Designing a minibinder against an Ottowia SMI1/KNR4 family protein

The target is an SMI1/KNR4 family protein from Ottowia, or possibly one domain of it: MTSPTLQSLIERLNQAPFILPNEQVIWAPRRATPEAIAQVENALGQPIAGALREFLLLRGGGGLKSLPLSGIDPLHPLARNRGSILGDTLHWRAHGMPGRYIAIQRDAADQAPLCLDAQGGSEPPVIRWASGQAQPVASGFIDFYAASLEPVFRQAGI

Starting binder: MKYELEFTDGTKKEVETAKSILDWIEEELDPILGEDVSEVEMLPKGNAKITLTSGKTVIIKRID

Structure prediction before any mutation:
Amino acid sequence: MTSPTLQSLIERLNQAPFILPNEQVIWAPRRATPEAIAQVENALGQPIAGALREFLLLRGGGGLKSLPLSGIDPLHPLARNRGSILGDTLHWRAHGMPGRYIAIQRDAADQAPLCLDAQGGSEPPVIRWASGQAQPVASGFIDFYAASLEPVFRQAGI
Amino acid sequence: MKYELEFTDGTKKEVETAKSILDWIEEELDPILGEDVSEVEMLPKGNAKITLTSGKTVIIKRID
Repeated sequence: MTSPTLQSLIERLNQAPFILPNEQVIWAPRRATPEAIAQVENALGQPIAGALREFLLLRGGGGLKSLPLSGIDPLHPLARNRGSILGDTLHWRAHGMPGRYIAIQRDAADQAPLCLDAQGGSEPPVIRWASGQAQPVASGFIDFYAASLEPVFRQAGI
Repeated sequence: MKYELEFTDGTKKEVETAKSILDWIEEELDPILGEDVSEVEMLPKGNAKITLTSGKTVIIKRID
């Protein structure tokens, strides 16, 4: 079995509400642009690389309501609201998160945001920042996302 | 693909496009609405619900 592509995961996720009407899938309205991503990178002082960058270019943000990913809106790339990568990341930096991490979870509980480790190379790993420590979650965004979506896919039979 | 848009005032409009519903919403619908789309929810049967920044919604139904 070959690894899934990000586009294939998104296409499968869009099918879930057909079968499981209680599984809401809610997307950001607009894809990010390379220019909008660059503005956020400059504001954070960190690169946004790997499959997360592809996700932003393909969908912009959102997904499962139970796991809504932070995004970048090209009409307002530097918005400080919840659900904006800049807004979520600066929020957690103000609460002690090291600057190397980029928050990617829109509604993280106050104990443990999911983050990309921006200093982890061209395919940055996903970690959870909790209790002053980085807890490893996945070696890259695609593996993280596939694993996170797998229970929904199994329940829907897709 | 053919879609029927239903606005909150009951107005309906049909559209035909070769694009996926998400691409069509972003590239063609959002620019002409007069206010920005804030969310797109996927619904059964290939339908969707969009929410505008005012809180108004538009229901988009696949009809072919």

All structures and outcomes described here are predictions from computation, and none has been measured.

1. The first edit is E41→T, in binder strand 3, where the glutamate hydrogen-bonds to target Q24 and rests against target I26. The variant underperforms in silico, so the starting design remains the parent. Threonine keeps the I26 contact but loses the hydrogen bond. Its shorter reach or branched shape may be responsible.

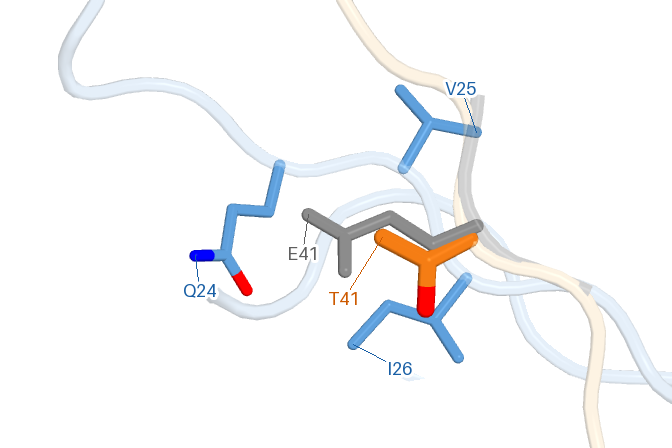
Binder edit E41→T beside target Q24, V25 and I26, with the old side chain gray, the new one orange and target residues blue. The close-ups each come from a single predicted structure, whose polar contacts are dashed; some don't hold up in repeat predictions, and the text doesn't count them.

2. This round tries S38→W/G46→Y. S38, in strand 3, grazes target P29, and G46, in strand 4, grazes target F18. Predicted affinity decreases sharply, and no reliable bound structure emerges. Large aromatic rings may not fit where such small residues stood, but either edit could be the cause.

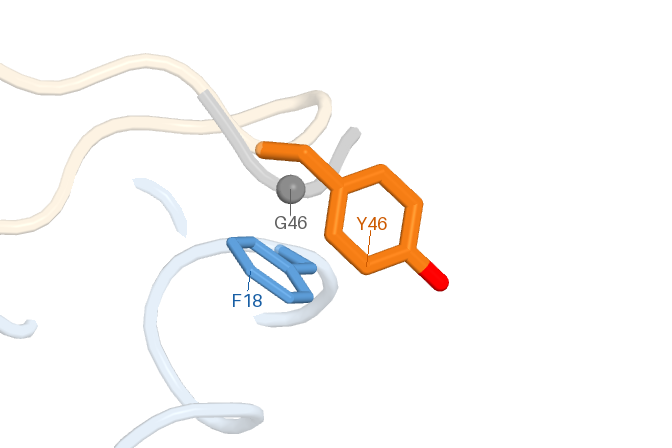
G46→Y in the binder, near target F18.

3. The edit D36→P changes a binder loop residue that lightly touches target R30, L75 and H76. The calculation favors it, and it becomes the parent. Proline retains only a faint contact with R30, so the contacts do not explain the gain. Its ring may stiffen the loop next to binder V37, whose backbone hydrogen-bonds to that arginine.

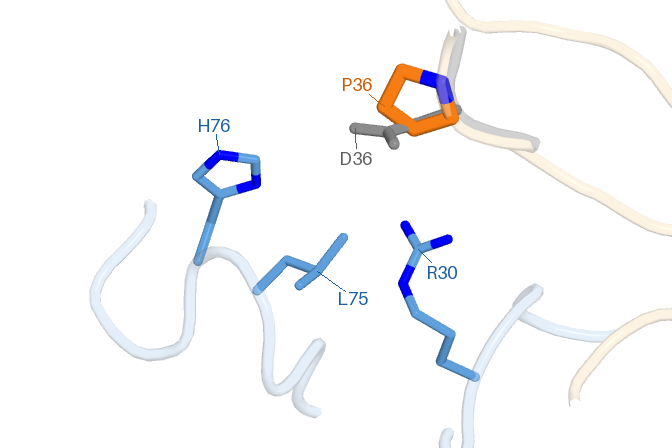
D36→P with target R30, L75 and H76.

4. Next comes E26→D/M42→I/G46→R. E26, in binder helix 1, lies against target R30 and R31, forming a salt bridge and a backbone hydrogen bond with the latter. M42, in strand 3, contacts target N14, V25 and W27 and pairs its backbone with V25, while G46 skims target F18. The combination is predicted to weaken binding and is dropped. Aspartate keeps only the R30 contact, isoleucine trades N14 for P17 and F18, and arginine hardly reaches F18. Losing the bonds to R31 is a plausible cost, though no edit is isolated.

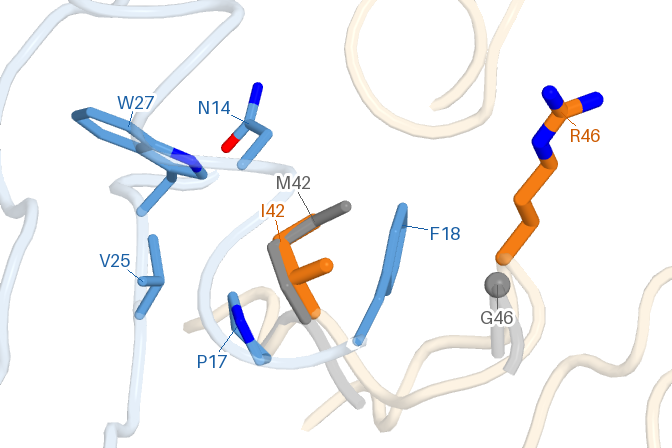
M42→I/G46→R among target N14, P17, F18, V25 and W27.

5. G46→V is tested alone, replacing the glycine at the edge of target F18. It is strongly disfavored by the calculation, which finds no dependable pose. Glycine allows backbone angles that β-branched valine resists, so the problem may lie in the binder's own fold.

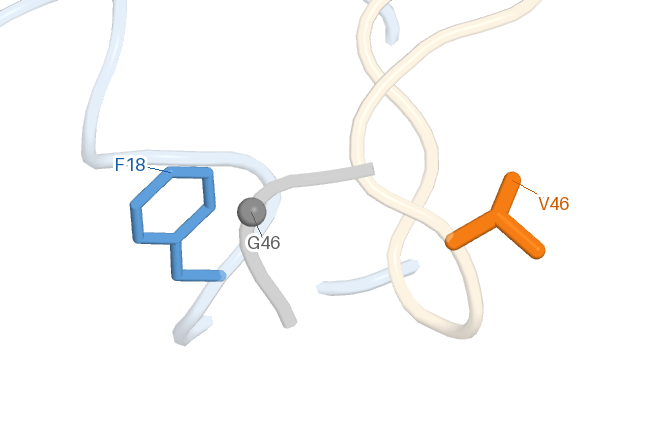
G46→V near target F18, laid onto the parent's pose.

6. This round combines E26→P/E39→D/E41→Y. E26 engages target R30 and R31, both E39 and E41 lie on target I26 from strand 3, and E41 also bonds to target Q24. The variant underperforms badly in silico and cannot be placed with confidence. Proline lacks the amide hydrogen that a helix needs, making it a suspect, but the strand edits may contribute.

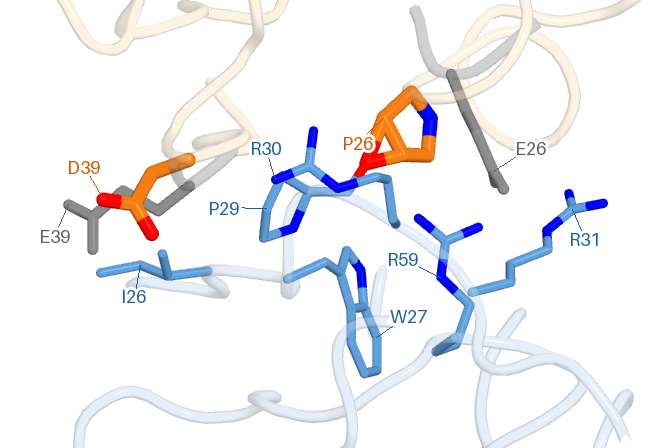
E26→P/E39→D with target I26, W27, P29, R30, R31 and R59.

7. In P36→E/M42→D, the loop proline only brushes target R30, whereas the methionine nestles against target N14, V25 and W27. Predicted affinity falls steeply. E36 forms a salt bridge with R30 and a hydrogen bond with target H76, and D42 pairs with target R59, but the old contacts of position 42 vanish, including the backbone bond. Binder L22 moves from W27 and R59 to target R31, and binder E27 loses its salt bridge to R31. The new ion pairs apparently cannot repay the lost nonpolar packing and strand pairing.

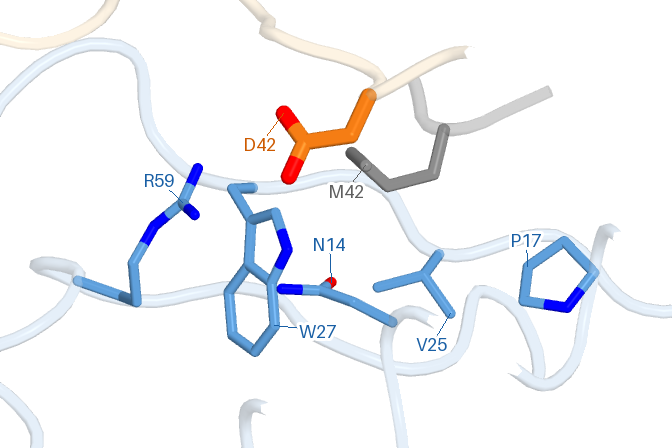
M42→D with target N14, P17, V25, W27 and R59.

8. The pair E27→R/G46→S alters a helix 1 glutamate that forms a salt bridge with target R31, along with the glycine beside target F18. Binding is predicted to weaken greatly. The new arginine puts positive charge close to R31, while serine still only grazes F18. Repulsion is a likely reason, although the loss of glycine may also matter.

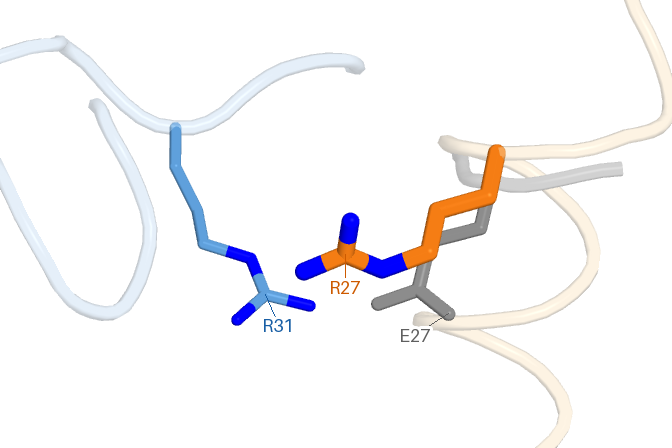
Binder E27→R beside target R31.

9. The edits are L22→T/E39→Q/P44→A. L22, in helix 1, sits against target W27 and R59. In strand 3, E39 touches target I26 and P44 touches target P21. The calculation heavily disfavors the set and yields no trustworthy complex. Smaller side chains at 22 and 44 may give up nonpolar contact, but the individual effects cannot be separated.

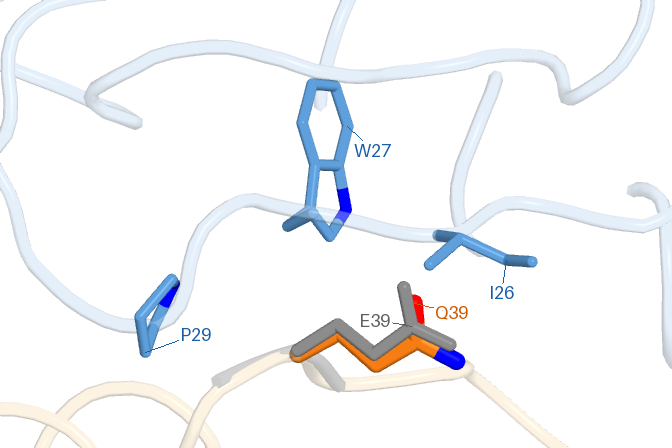
E39→Q with target I26, W27 and P29.

10. E26→Q/E41→Q turns two acids into amides. E26 holds target R31 and touches R30, and E41 contacts target Q24 and I26. The variant outperforms the parent in silico and replaces it. Q26 gives up the salt bridge, instead hydrogen-bonding to the backbones of target A28 and R59 and to the R59 side chain, while packing against P29, R30 and R59. Binder E27 now also leans on R31. An amide can both donate and accept hydrogen bonds, which probably suits this site. Q41 keeps only I26, as threonine did in round 1, so the Q24 bond seems dispensable here. Neither edit is tested alone.

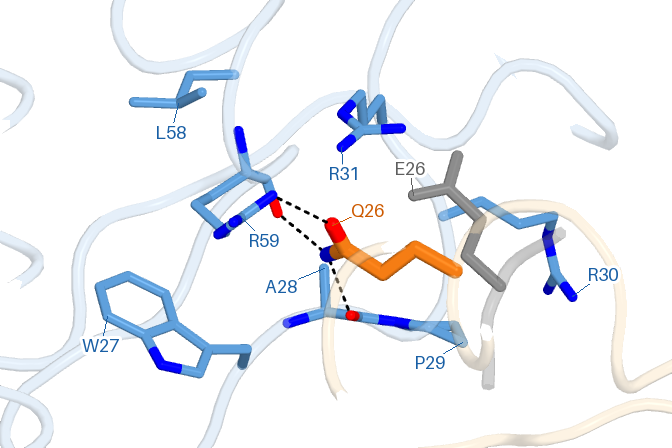
E26→Q amid target W27, A28, P29, R30, R31, L58 and R59.

11. This round tries E27→D/K45→N/G46→N. E27 packs against target R31 and pairs with its charge, while loop residue K45 and neighboring G46 skim target F18. Predicted affinity is essentially unchanged, and the parent stays. D27 keeps the salt bridge without the packing, N45 still skims F18, and N46 makes no lasting contact. Asparagine can adopt some of glycine's unusual backbone angles, which may explain why it is tolerated.

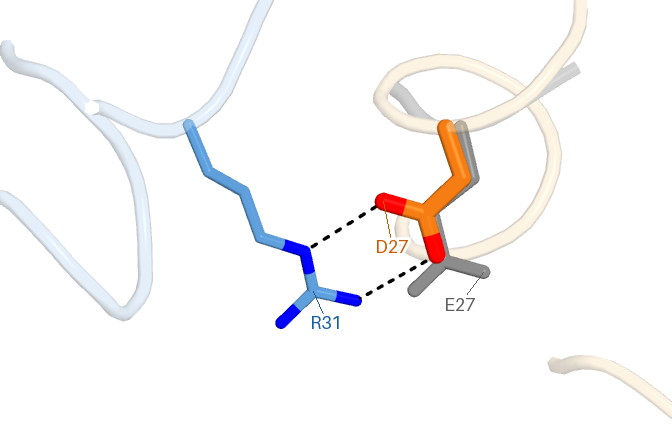
E27→D next to target R31.

12. E27→D/K45→N repeats the edits facing target R31 and F18 but leaves G46 in place. The calculation has no real preference, so the parent is retained. The salt bridge and faint F18 contact persist, suggesting that charge matters more than length at 27. Comparison with round 11 indicates that G46→N has little effect.

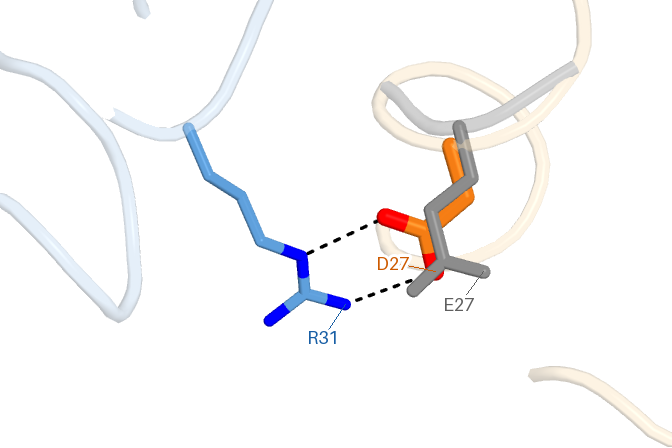
Binder position 27, edited E27→D, with target R31.

13. The next set is V40→I/G46→N/I60→A. V40, in strand 3, pairs its backbone with target W27, G46 borders target F18, and I60, in strand 5, has no stable target contact. The variant performs on a par with the parent in silico and is not kept. I40 preserves the pairing and reaches target P29, N46 hydrogen-bonds to target Q15, and A60 makes no lasting contact. The added contacts may be worth little, or be offset by the smaller residue at 60.

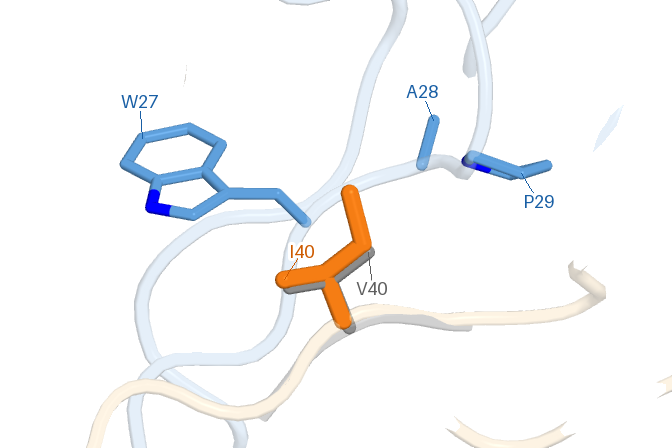
V40→I with target W27, A28 and P29.

14. Q26→M replaces the helix glutamine that hydrogen-bonds to target A28 and R59. A large decrease in predicted affinity follows. Methionine contacts target P29, R31 and R59 but makes none of those bonds, and binder E27 no longer packs against R31. Because the side chains are similar in size, this single edit points to the amide as the important feature.

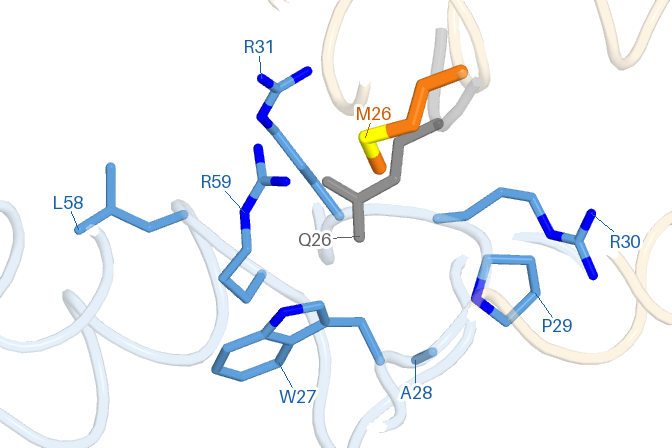
Q26→M amid target W27, A28, P29, R30, R31, L58 and R59.

15. This round joins E16→D/E27→D/V40→I. E16, in strand 2, has no steady contact with the target, E27 engages target R31, and V40 pairs with target W27. The set is predicted to strengthen binding and becomes the parent. D27 retains the salt bridge, I40 adds contact with target P29, and D16 still has no steady partner. Both E27→D and V40→I appeared earlier in neutral sets, so the contacts alone do not account for the gain.

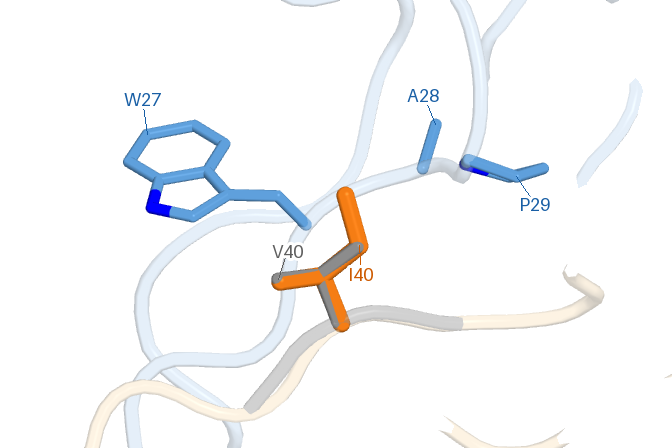
Binder V40→I alongside target W27, A28 and P29.

16. In L22→N/K45→L, the leucine lies against target W27 and R59, and the lysine just reaches target F18. The variant falls far behind the parent in silico. N22 hydrogen-bonds to W27 and R59 but stops packing on the tryptophan, while L45 settles against F18. Polar bonds probably substitute poorly for nonpolar cover of W27, although K45→L may share the cost.

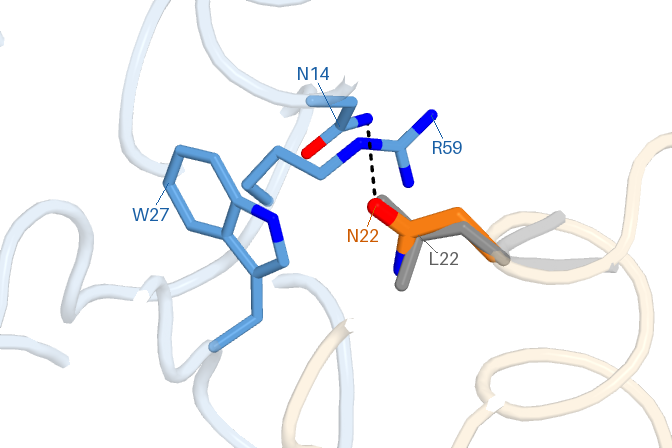
L22→N with target N14, W27 and R59.

17. Q26→W puts an indole in place of the amide that bonds to target A28 and R59 and lies against R30 and R31. It is strongly disfavored by the calculation, with no credible pose. Tryptophan is probably too bulky for this site and unable to reproduce glutamine's hydrogen bonds.

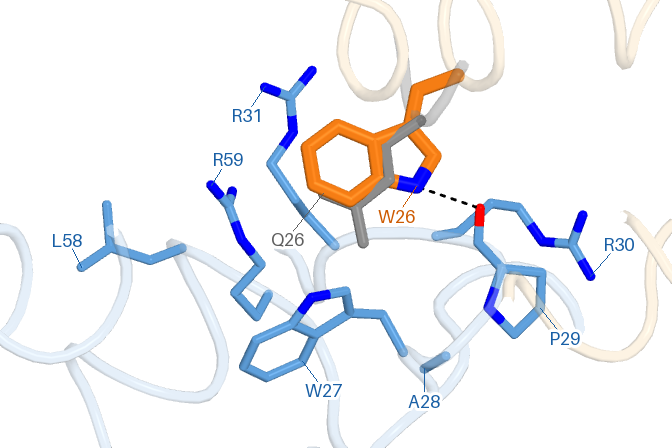
Q26→W amid target W27, A28, P29, R30, R31, L58 and R59.

The best design is the parent from round 15, carrying E16→D/E26→Q/E27→D/D36→P/V40→I/E41→Q. It far outperforms the starting binder in silico, and its interface is modelled with confidence.

Final binder: MKYELEFTDGTKKEVDTAKSILDWIQDELDPILGEPVSEIQMLPKGNAKITLTSGKTVIIKRID

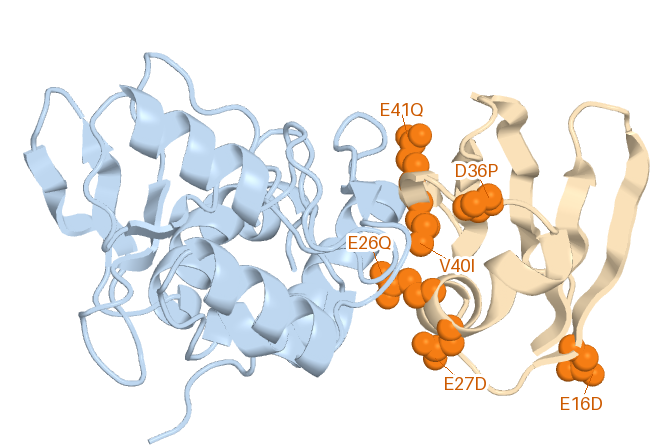
The final complex, with the target pale blue, the binder pale orange and side chains that differ from the start as orange spheres.

Against this target, the predictions favor a binder that combines a paired strand with an acidic helix. In the strand, binder I40 and M42 make backbone hydrogen bonds to target W27 and V25, and their nonpolar side chains cover P29 and the patch formed by N14, V25 and W27. Binder E39 and Q41 rest on target I26, and proline is favored at 36 in the preceding loop. In the helix, binder L22 covers target W27 and R59, and Q26 supplies an amide for target A28 and R59. Acids at binder positions 23, 27 and 30 meet target R30, R31 and R59.

The calculations argue most directly against methionine or tryptophan at binder position 26, threonine at 41 and valine at 46, where glycine or asparagine is tolerated. With less certainty, since these edits came in groups, they also disfavor a polar residue at 22, positive charge at 27 and an acid at 42.